Redesigning a nanobody against a HAD family phosphatase

The target is a HAD family phosphatase from a Lachnospiraceae bacterium.

Target sequence: MWKELLDNTEAVLFDLDGTVVDSMWIWKDIDIEYFKKCGIDLPPAYQKEIEGLSFYETAVYTHDNYIPWVSVETLMDDWNEMAFEYYANTVKTKDYVREFLEYLRSREFKIGIVTSNSRILCHTTLKNNGLLGYFDCIITGETEGAGKPFPDVYINCARGLGVSCDKCLVFEDLVNGIIAGNRAGMTTVAIYDEYSKYQWDEKCSIADYNIMSYKEIADEVSCP

Starting nanobody, numbered sequentially rather than by an antibody scheme: QVQLQESGGGLEQAGDSLRLSCAASGLTYSTFLMGWFRQAPGKEREFVAYIFSRSGRTYYTNSVKGRFTISRDNAKNTVYLQMNSLKPEDTAVYYCARIVGLGSLRGGDGFDYWGQGTQVTVSS

Co-folded model of the target and the binder:
């Protein structure tokens, strides 16, 4: 199955968080650590209370309701510094992604990253994990155009690689990313991530394919 | 309203030095993140250097590491980029940017303000 699919593929495009790197847990850990530094246990409802807020709105909410002795600007700056430290020093790869990238490189596929994350976090964590050199095109959240679930970022990556959208295979761990790939006219693969497991049934229903781990592909492509 | 104004661009010879400045004005957050980006003709805008306001920690793209130095004067609300040992491949429009949030997983907004840019041209 995977060998046949890859025979018809010219480029493979990856989301970053939850797809190439195991990073979906970071912000809960940042919140636990930061509240502890402020002398408070993370309130059980905090994550639900901030759901859907922007970064700035979250800082205002947190200041107003929990940590009024730390300014909104200091909260935001500290959170950005902590995020950088986690991506630079702590984030690890998803299982078998390195093996899959080596296979793709050995077969001369074009390889891209398409992330809503910042360029600095993306490059930092790819460099820290020794993966930066595999990617021929990196599209990040600073890129102009509509973000996921709109297809613009995926179309831009395919254009940067010089590959037709219908020859692209996309790996994604979230519904909005899968929709973006589908709207771009690409073949989509949902990859499992524990942090977003509540969406798994929906992801499988809207993606063309699904995997629990890159081991599934690595095992097949390594068999003669 | 936040305004970012780059200055200090120009025409230089390979091996020369140039210092760019980015002055921020308007109603803004005083402890936000600042960075430099550049865009060569026909290329996407690329990250150059980034500085954290509280820690002063810096990060550079590999092609400029050891040659460029980013610094910040919080009293003047100004960020600088010292560019030494210039190469023709450093030719680009250089943009200063203010960054609200780095990570999309916390509703990160990326960069919320960009300057108009300043041209740097390095001849061989």
């Amino acid at each position: 199955m995977w060998k046949e699919l890859l025979d018809n593929t010219e480029a493979v495009l990856f989301d970053l968080d939850g797809t190439v790197v195991d990073s979906m847990w970071i912000w809960k850990d940042i919140d636990i650590e930061y509240f502890k530094k402020c002398g408070i246990d993370l309130p059980p409802a905090y994550q639900k209370e901030i759901e859907g807020l922007s970064f700035y709105e979250t800082a205002v909410y947190t200041h107003d309701n929990y940590i009024p002795w730390v300014s909104v600007e200091t909260l935001m700056d500290d959170w950005n510094e902590m995020a950088f430290e986690y991506y630079a020093n702590t984030v690890k790869t998803k299982d078998y992604v390195r093996e899959f990238l080596e296979y793709l490189r050995s077969r001369e596929f074009k390889i891209g990253i398409v992330t809503s994350n910042s360029r600095i976090l993306c490059h930092t964590t790819l460099k820290n994990n020794g993966l930066l050199g595999y990617f021929d095109c990196i599209i990040t959240g600073e890129t102009e155009g509509a973000g996921k679930p709109f297809p613009d970022v995926y179309i831009n990556c395919a254009r940067g690689l010089g590959v037709s959208c219908d020859k692209c295979l996309v790996f994604e761990d979230l519904v909005n990313g899968i929709i973006a790939g589908n709207r771009a006219g690409m073949t989509t693969v949902a990859i499992y991530d524990e942090y977003s497991k509540y969406q798994w049934d929906e992801k499988c229903s809207i993606a063309d394919y699904n995997i629990m781990s890159y081991k599934e592909i690595a095992d097949e492509v390594s068999c003669p | 309203q936040v305004q970012l104004q780059e200055s200090g661009g120009g025409l230089e010879q390979a091996g020369d030095s140039l210092r760019l400045s980015c002055a921020a004005s308007g109603l803004t957050y005083s402890t936000f993140l600042m960075g430099w980006f550049r865009q060569a003709p026909g290329k996407e805008r690329e990250f150059v250097a980034y500085i954290f306001s509280r820690s002063g920690r810096t990060y550079y793209t590999n092609s400029v590491k050891g040659r460029f130095t980013i610094s910040r004067d919080n009293a003047k609300n100004t960020v600088y980029l010292q560019m030494n040992s210039l190469k023709p491949e450093d030719t680009a429009v250089y943009y200063c940017a203010r960054i609200v949030g780095l990570g999309s997983l916390r509703g990160g907004d990326g960069f919320d303000y960009w300057g108009q840019g300043t041209q740097v041209t390095v001849s061989s």

Every structure and binding change here is computed by modelling the complex, and none has been measured.

Q: The nanobody's S104 rests against target S116, while D109, also in its CDR3 loop, only grazes target S54 and F55. Is predicted binding diminished in the S104A/D109R variant?

A: No, it is enhanced, and this variant becomes the reference, the design that later replacements build on and are compared with. A104 keeps target S116 and adds packing and a backbone hydrogen bond with N117. R109 brushes target G141, and nanobody Y29 picks up target M76. Alanine may seat the loop more snugly, but the credit could belong to either replacement.

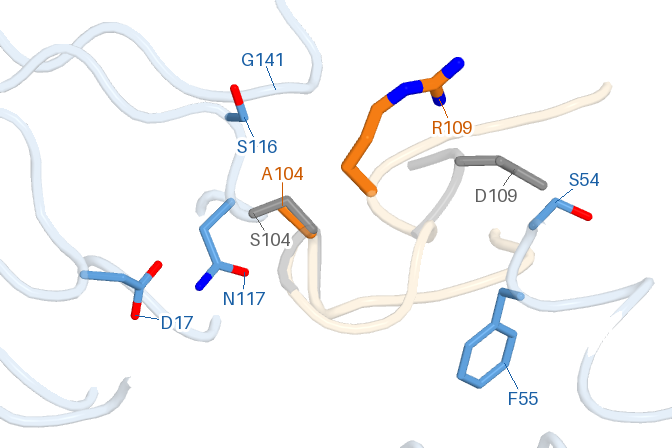
S104A/D109R, with old side chains in gray, new ones in orange, and target residues including S54, F55, S116, N117 and G141 in blue. Each close-up shows one of several predicted models, with close polar atoms joined by dashes; only those that persist from model to model count as bonds in the text.

Q: I99 in CDR3 has no consistent contact with the target. Is predicted binding lost with I99G?

A: No, it improves, and I99G joins the reference. Glycine makes no steady contact either, but nanobody L105 now reaches target W27. The effect is probably indirect, perhaps giving the loop more freedom to settle.

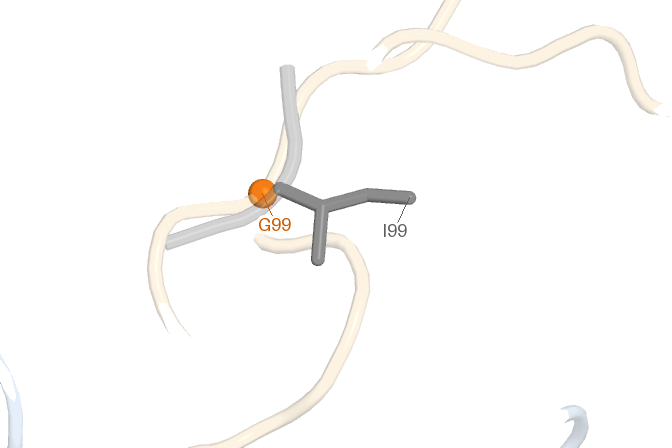
I99G, with no target residue near enough to draw.

Q: R54 in CDR2 lies against target D77 and forms a salt bridge with D78. Is the R54L variant expected to bind worse?

A: Yes, worse, so the reference keeps arginine. Leucine still touches target D77, but the salt bridge disappears and several contacts elsewhere are reshuffled. A hydrophobic side chain likely makes a poor partner for this acidic stretch of helix.

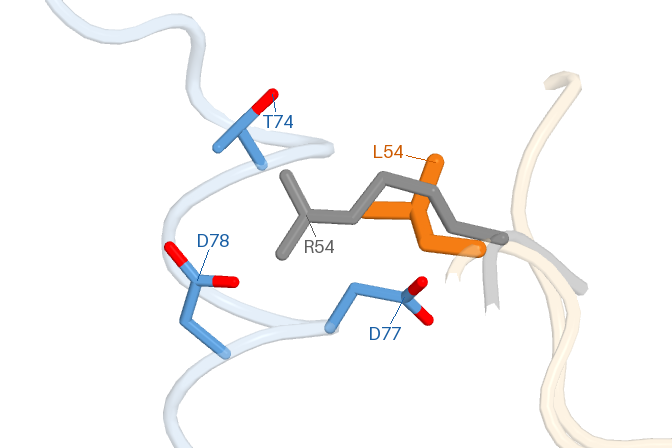
R54L beside target T74, D77 and D78.

Q: In CDR3, V100 touches target M76 and hydrogen bonds through its backbone to N80, while G103 skims target W27, F55, N117 and L121. How does V100T/G103R rate as a change to predicted binding?

A: Very harmful, most likely, and it is dropped. The model cannot place this variant with confidence, leaving no new contacts to interpret. Arginine may crowd a spot that suits glycine, though the more polar threonine could also contribute.

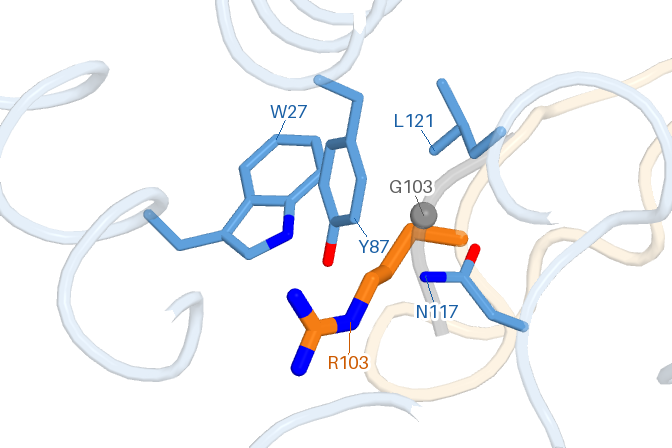
G103R among target W27, Y87, N117 and L121.

Q: G110 in CDR3 makes only glancing contact with target S118 and E142. Does G110L make the nanobody a better predicted binder?

A: No, a much worse one, and glycine stays. Leucine does pack against target S118, G141 and E142, but nanobody A104 loses its packing and hydrogen bond with target N117, and nanobody F32 loses target D77. The added bulk plausibly pushes CDR3 out of its preferred seat.

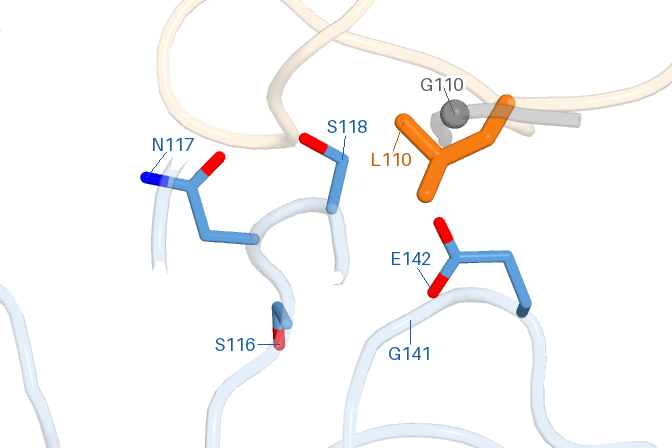
G110L near target S116, N117, S118, G141 and E142.

Q: A104 in CDR3 sits against target S116 and N117, with a backbone hydrogen bond to the latter. Is modelled binding diminished in the A104L variant?

A: Yes, greatly, so the reference is unchanged. No reliable arrangement of the complex emerges. Serine and alanine both fit here, which suggests that leucine is too large.

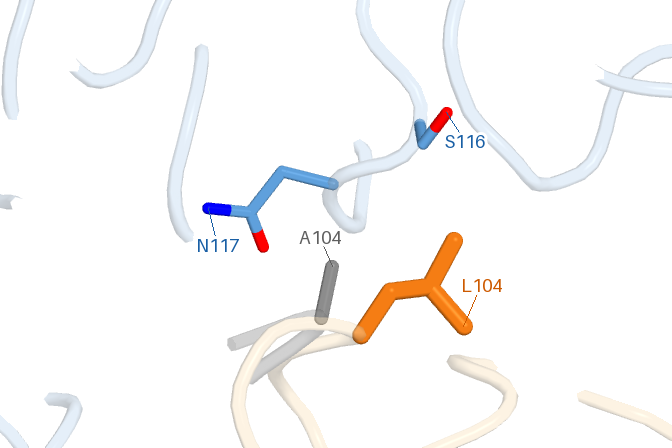
A104L next to target S116 and N117.

Q: G101 in CDR3 lightly brushes target F55 and N80. Is predicted binding lost with G101F?

A: Yes, it declines sharply, and the variant is set aside. Its position on the target is uncertain, so contacts cannot explain the result. The loop may lack room for a ring, or may need a backbone shape that glycine adopts easily.

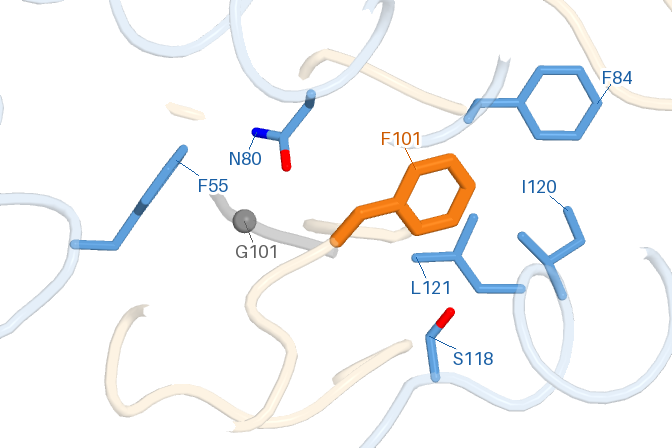
G101F with target F55, N80, F84, S118, I120 and L121.

Q: L105 in CDR3 nestles against target D17, M24 and W27. Is the L105P variant predicted to bind worse?

A: Yes, worse, and it is not kept. Of those target partners, proline retains only W27. Nanobody R106 gains target I50, but neighboring G107 loses its backbone hydrogen bond to target F55. Proline's short reach and rigid backbone probably both count against it.

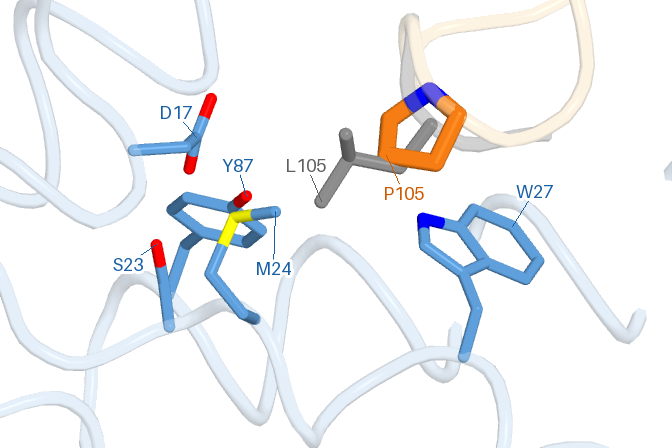
L105P with target D17, S23, M24, W27 and Y87.

Q: In CDR2, F52 meets target E81 and F84, and Y59 just reaches target K127. In CDR3, G101 grazes target F55 and N80. How does F52L/Y59F/G101L rate for modelled binding?

A: Strongly harmful, most likely, and the reference stands. The model finds no convincing placement. G101L is a natural suspect after the phenylalanine result at that position, but the CDR2 replacements cannot be cleared.

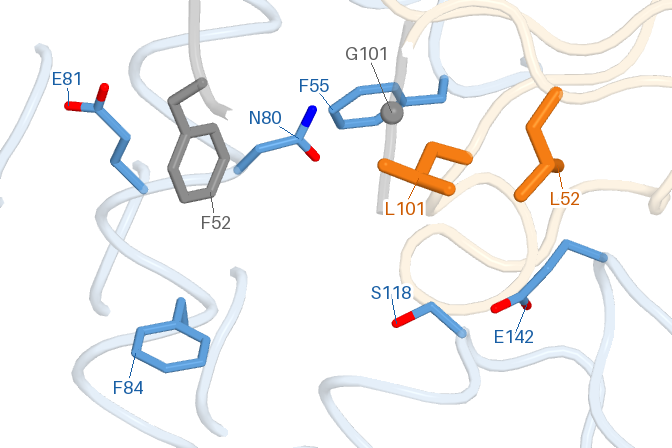
G101L and F52L with target F55, N80, E81, F84, S118 and E142.

Q: R106 in CDR3 lies along target W27, F55 and T58, forms a salt bridge with D31, and shares a backbone hydrogen bond with F55. Does R106D make a better predicted binder?

A: No, a far worse one, so arginine remains. The predicted complex is too uncertain to read. Aspartate would presumably give up arginine's long packing surface and bring a negative charge toward target D31.

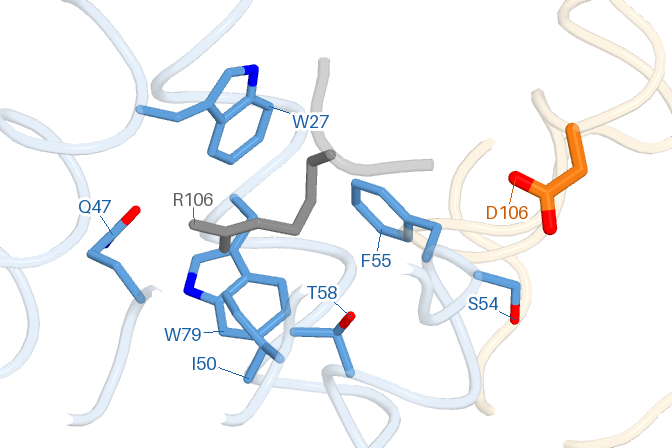
R106D, overlaid on the reference pose, with target residues including W27, I50, F55, T58 and W79.

Q: Y29 in CDR1 leans on target Y56. Is predicted binding diminished in the Y29S variant?

A: No, it is enhanced, making this the new reference. Serine only grazes target E73, and the contacts do not explain the improvement.

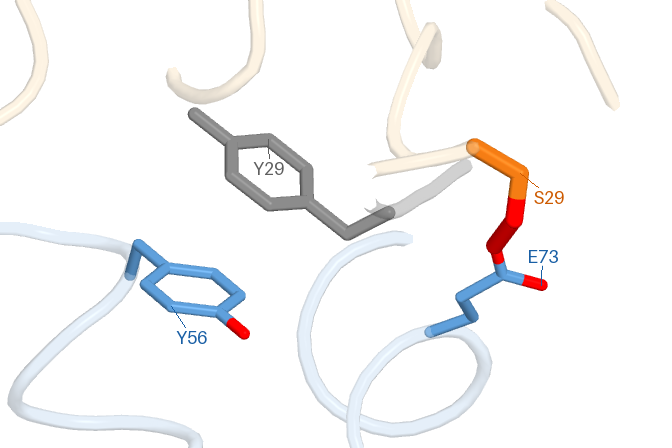
Y29S near target Y56 and E73.

Q: S29 in CDR1 and S53 in CDR2 are in faint contact with target E73 and D77, respectively, while L105 in CDR3 touches target D17, M24 and W27. Is computed binding lost with S29Y/S53R/L105H?

A: No, it gains, and all three replacements enter the reference. The restored Y29 meets target Y56 and M76, R53 forms salt bridges with target E73 and D77, and H105 keeps target D17 and M24. Nanobody S30 also adds a hydrogen bond to target E73, and framework W114 reaches target E142. Charge pairing by R53 is an appealing explanation, but no variant isolates it.

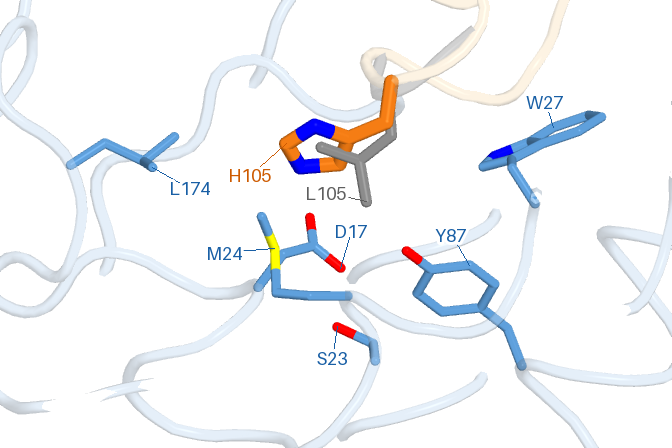
L105H with target D17, S23, M24, W27, Y87 and L174.

Q: F111 in CDR3 rests on target E142 and hydrogen bonds to it through the backbone. Is the F111L variant expected to bind worse?

A: Yes, much worse, and phenylalanine is retained. Leucine loses target E142 and only skims S118. The nanobody shifts, gaining some contacts but breaking its F47 packing with target R119 and its R53 packing with target E73. The aromatic ring may brace the loop and help orient the whole binder.

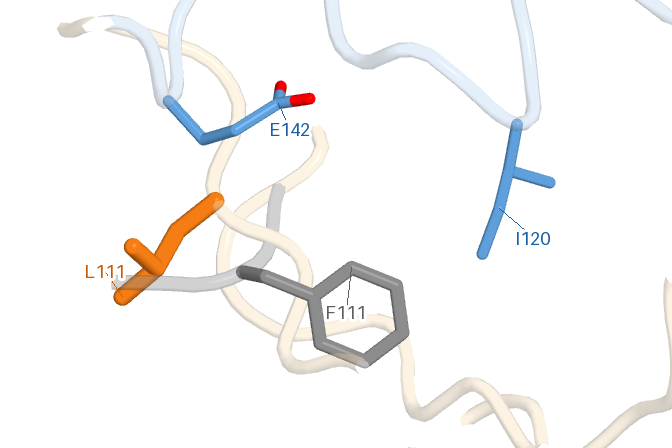
F111L beside target I120 and E142.

Q: R109 in CDR3 now sits against target G141 and hydrogen bonds to its backbone. How does R109W rate as a change to predicted binding?

A: Very harmful, most likely, so it is discarded. Tryptophan spreads over target N117, S118, G141 and E142, but the hydrogen bond goes and contacts rearrange as far away as CDR1. This loop region seems to prefer a flexible hydrogen bond donor to a broad, rigid ring.

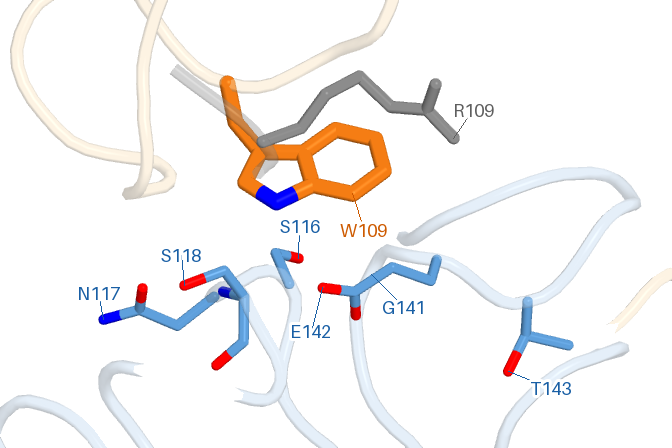
R109W with target S116, N117, S118, G141, E142 and T143.

Q: Y29 in CDR1 touches target Y56 and M76, and Y59 in CDR2 touches target H123. R106 in CDR3 pairs with target D31 and lies against W27, F55, T58 and W79. Does Y29L/Y59M/R106F make a better predicted binder?

A: No, a far worse one, with no dependable placement, and the reference holds. Losing the R106 salt bridge is a plausible cause, consistent with R106D, although the other replacements may share the blame.

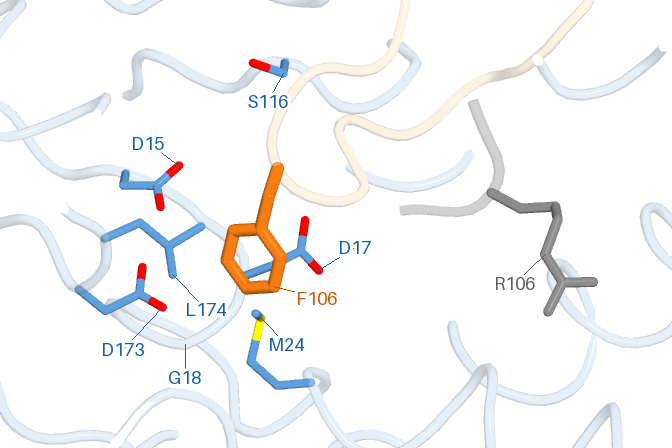
R106F, overlaid on the reference pose, with target residues including D15, D17, M24, S116 and D173.

The best design overall carries S53R/I99G/S104A/L105H/D109R. It has a confidently modelled interface and is predicted to bind far better than the starting nanobody.

Final sequence: QVQLQESGGGLEQAGDSLRLSCAASGLTYSTFLMGWFRQAPGKEREFVAYIFRRSGRTYYTNSVKGRFTISRDNAKNTVYLQMNSLKPEDTAVYYCARGVGLGAHRGGRGFDYWGQGTQVTVSS

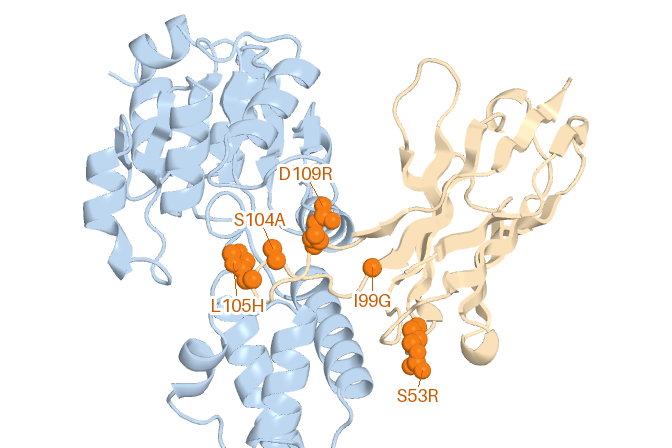
The final complex, with the target in pale blue, the nanobody in pale orange, and side chains that differ from the start as orange spheres.

The predictions favor a binder whose CDR3 lies close enough to hydrogen bond through its backbone with target F55, N80, N117, S118 and E142. That means keeping the nanobody small in tight places: glycine at 101 and 110, probably at 103 too, and a small residue such as alanine at 104. Glycine also beats isoleucine at 99, with no steady target contact. Larger side chains are favored where they have a specific job: arginine at 106 for target D31 and the nearby aromatics, arginine at 109 for the backbone of target G141, phenylalanine at 111 against target E142, and leucine or histidine at 105 against target D17 and M24.

In CDR2, the predictions favor positive charge, with nanobody R53, R54 and R57 facing the acidic target helix that carries E73, D77, D78 and E85, though only R54 is tested alone. Nanobody L33, Y50 and F52 add hydrophobic packing around target I120, while position 29 does not appear to need its ring.

The replacements to avoid are those that put bulk into the small positions of CDR3, proline at 105, tryptophan at 109 or leucine at 111, or that remove the positive charge at 54 or 106. Extra packing at one position is no guarantee of better predicted binding when it disturbs the hydrogen bonds that seat the loop.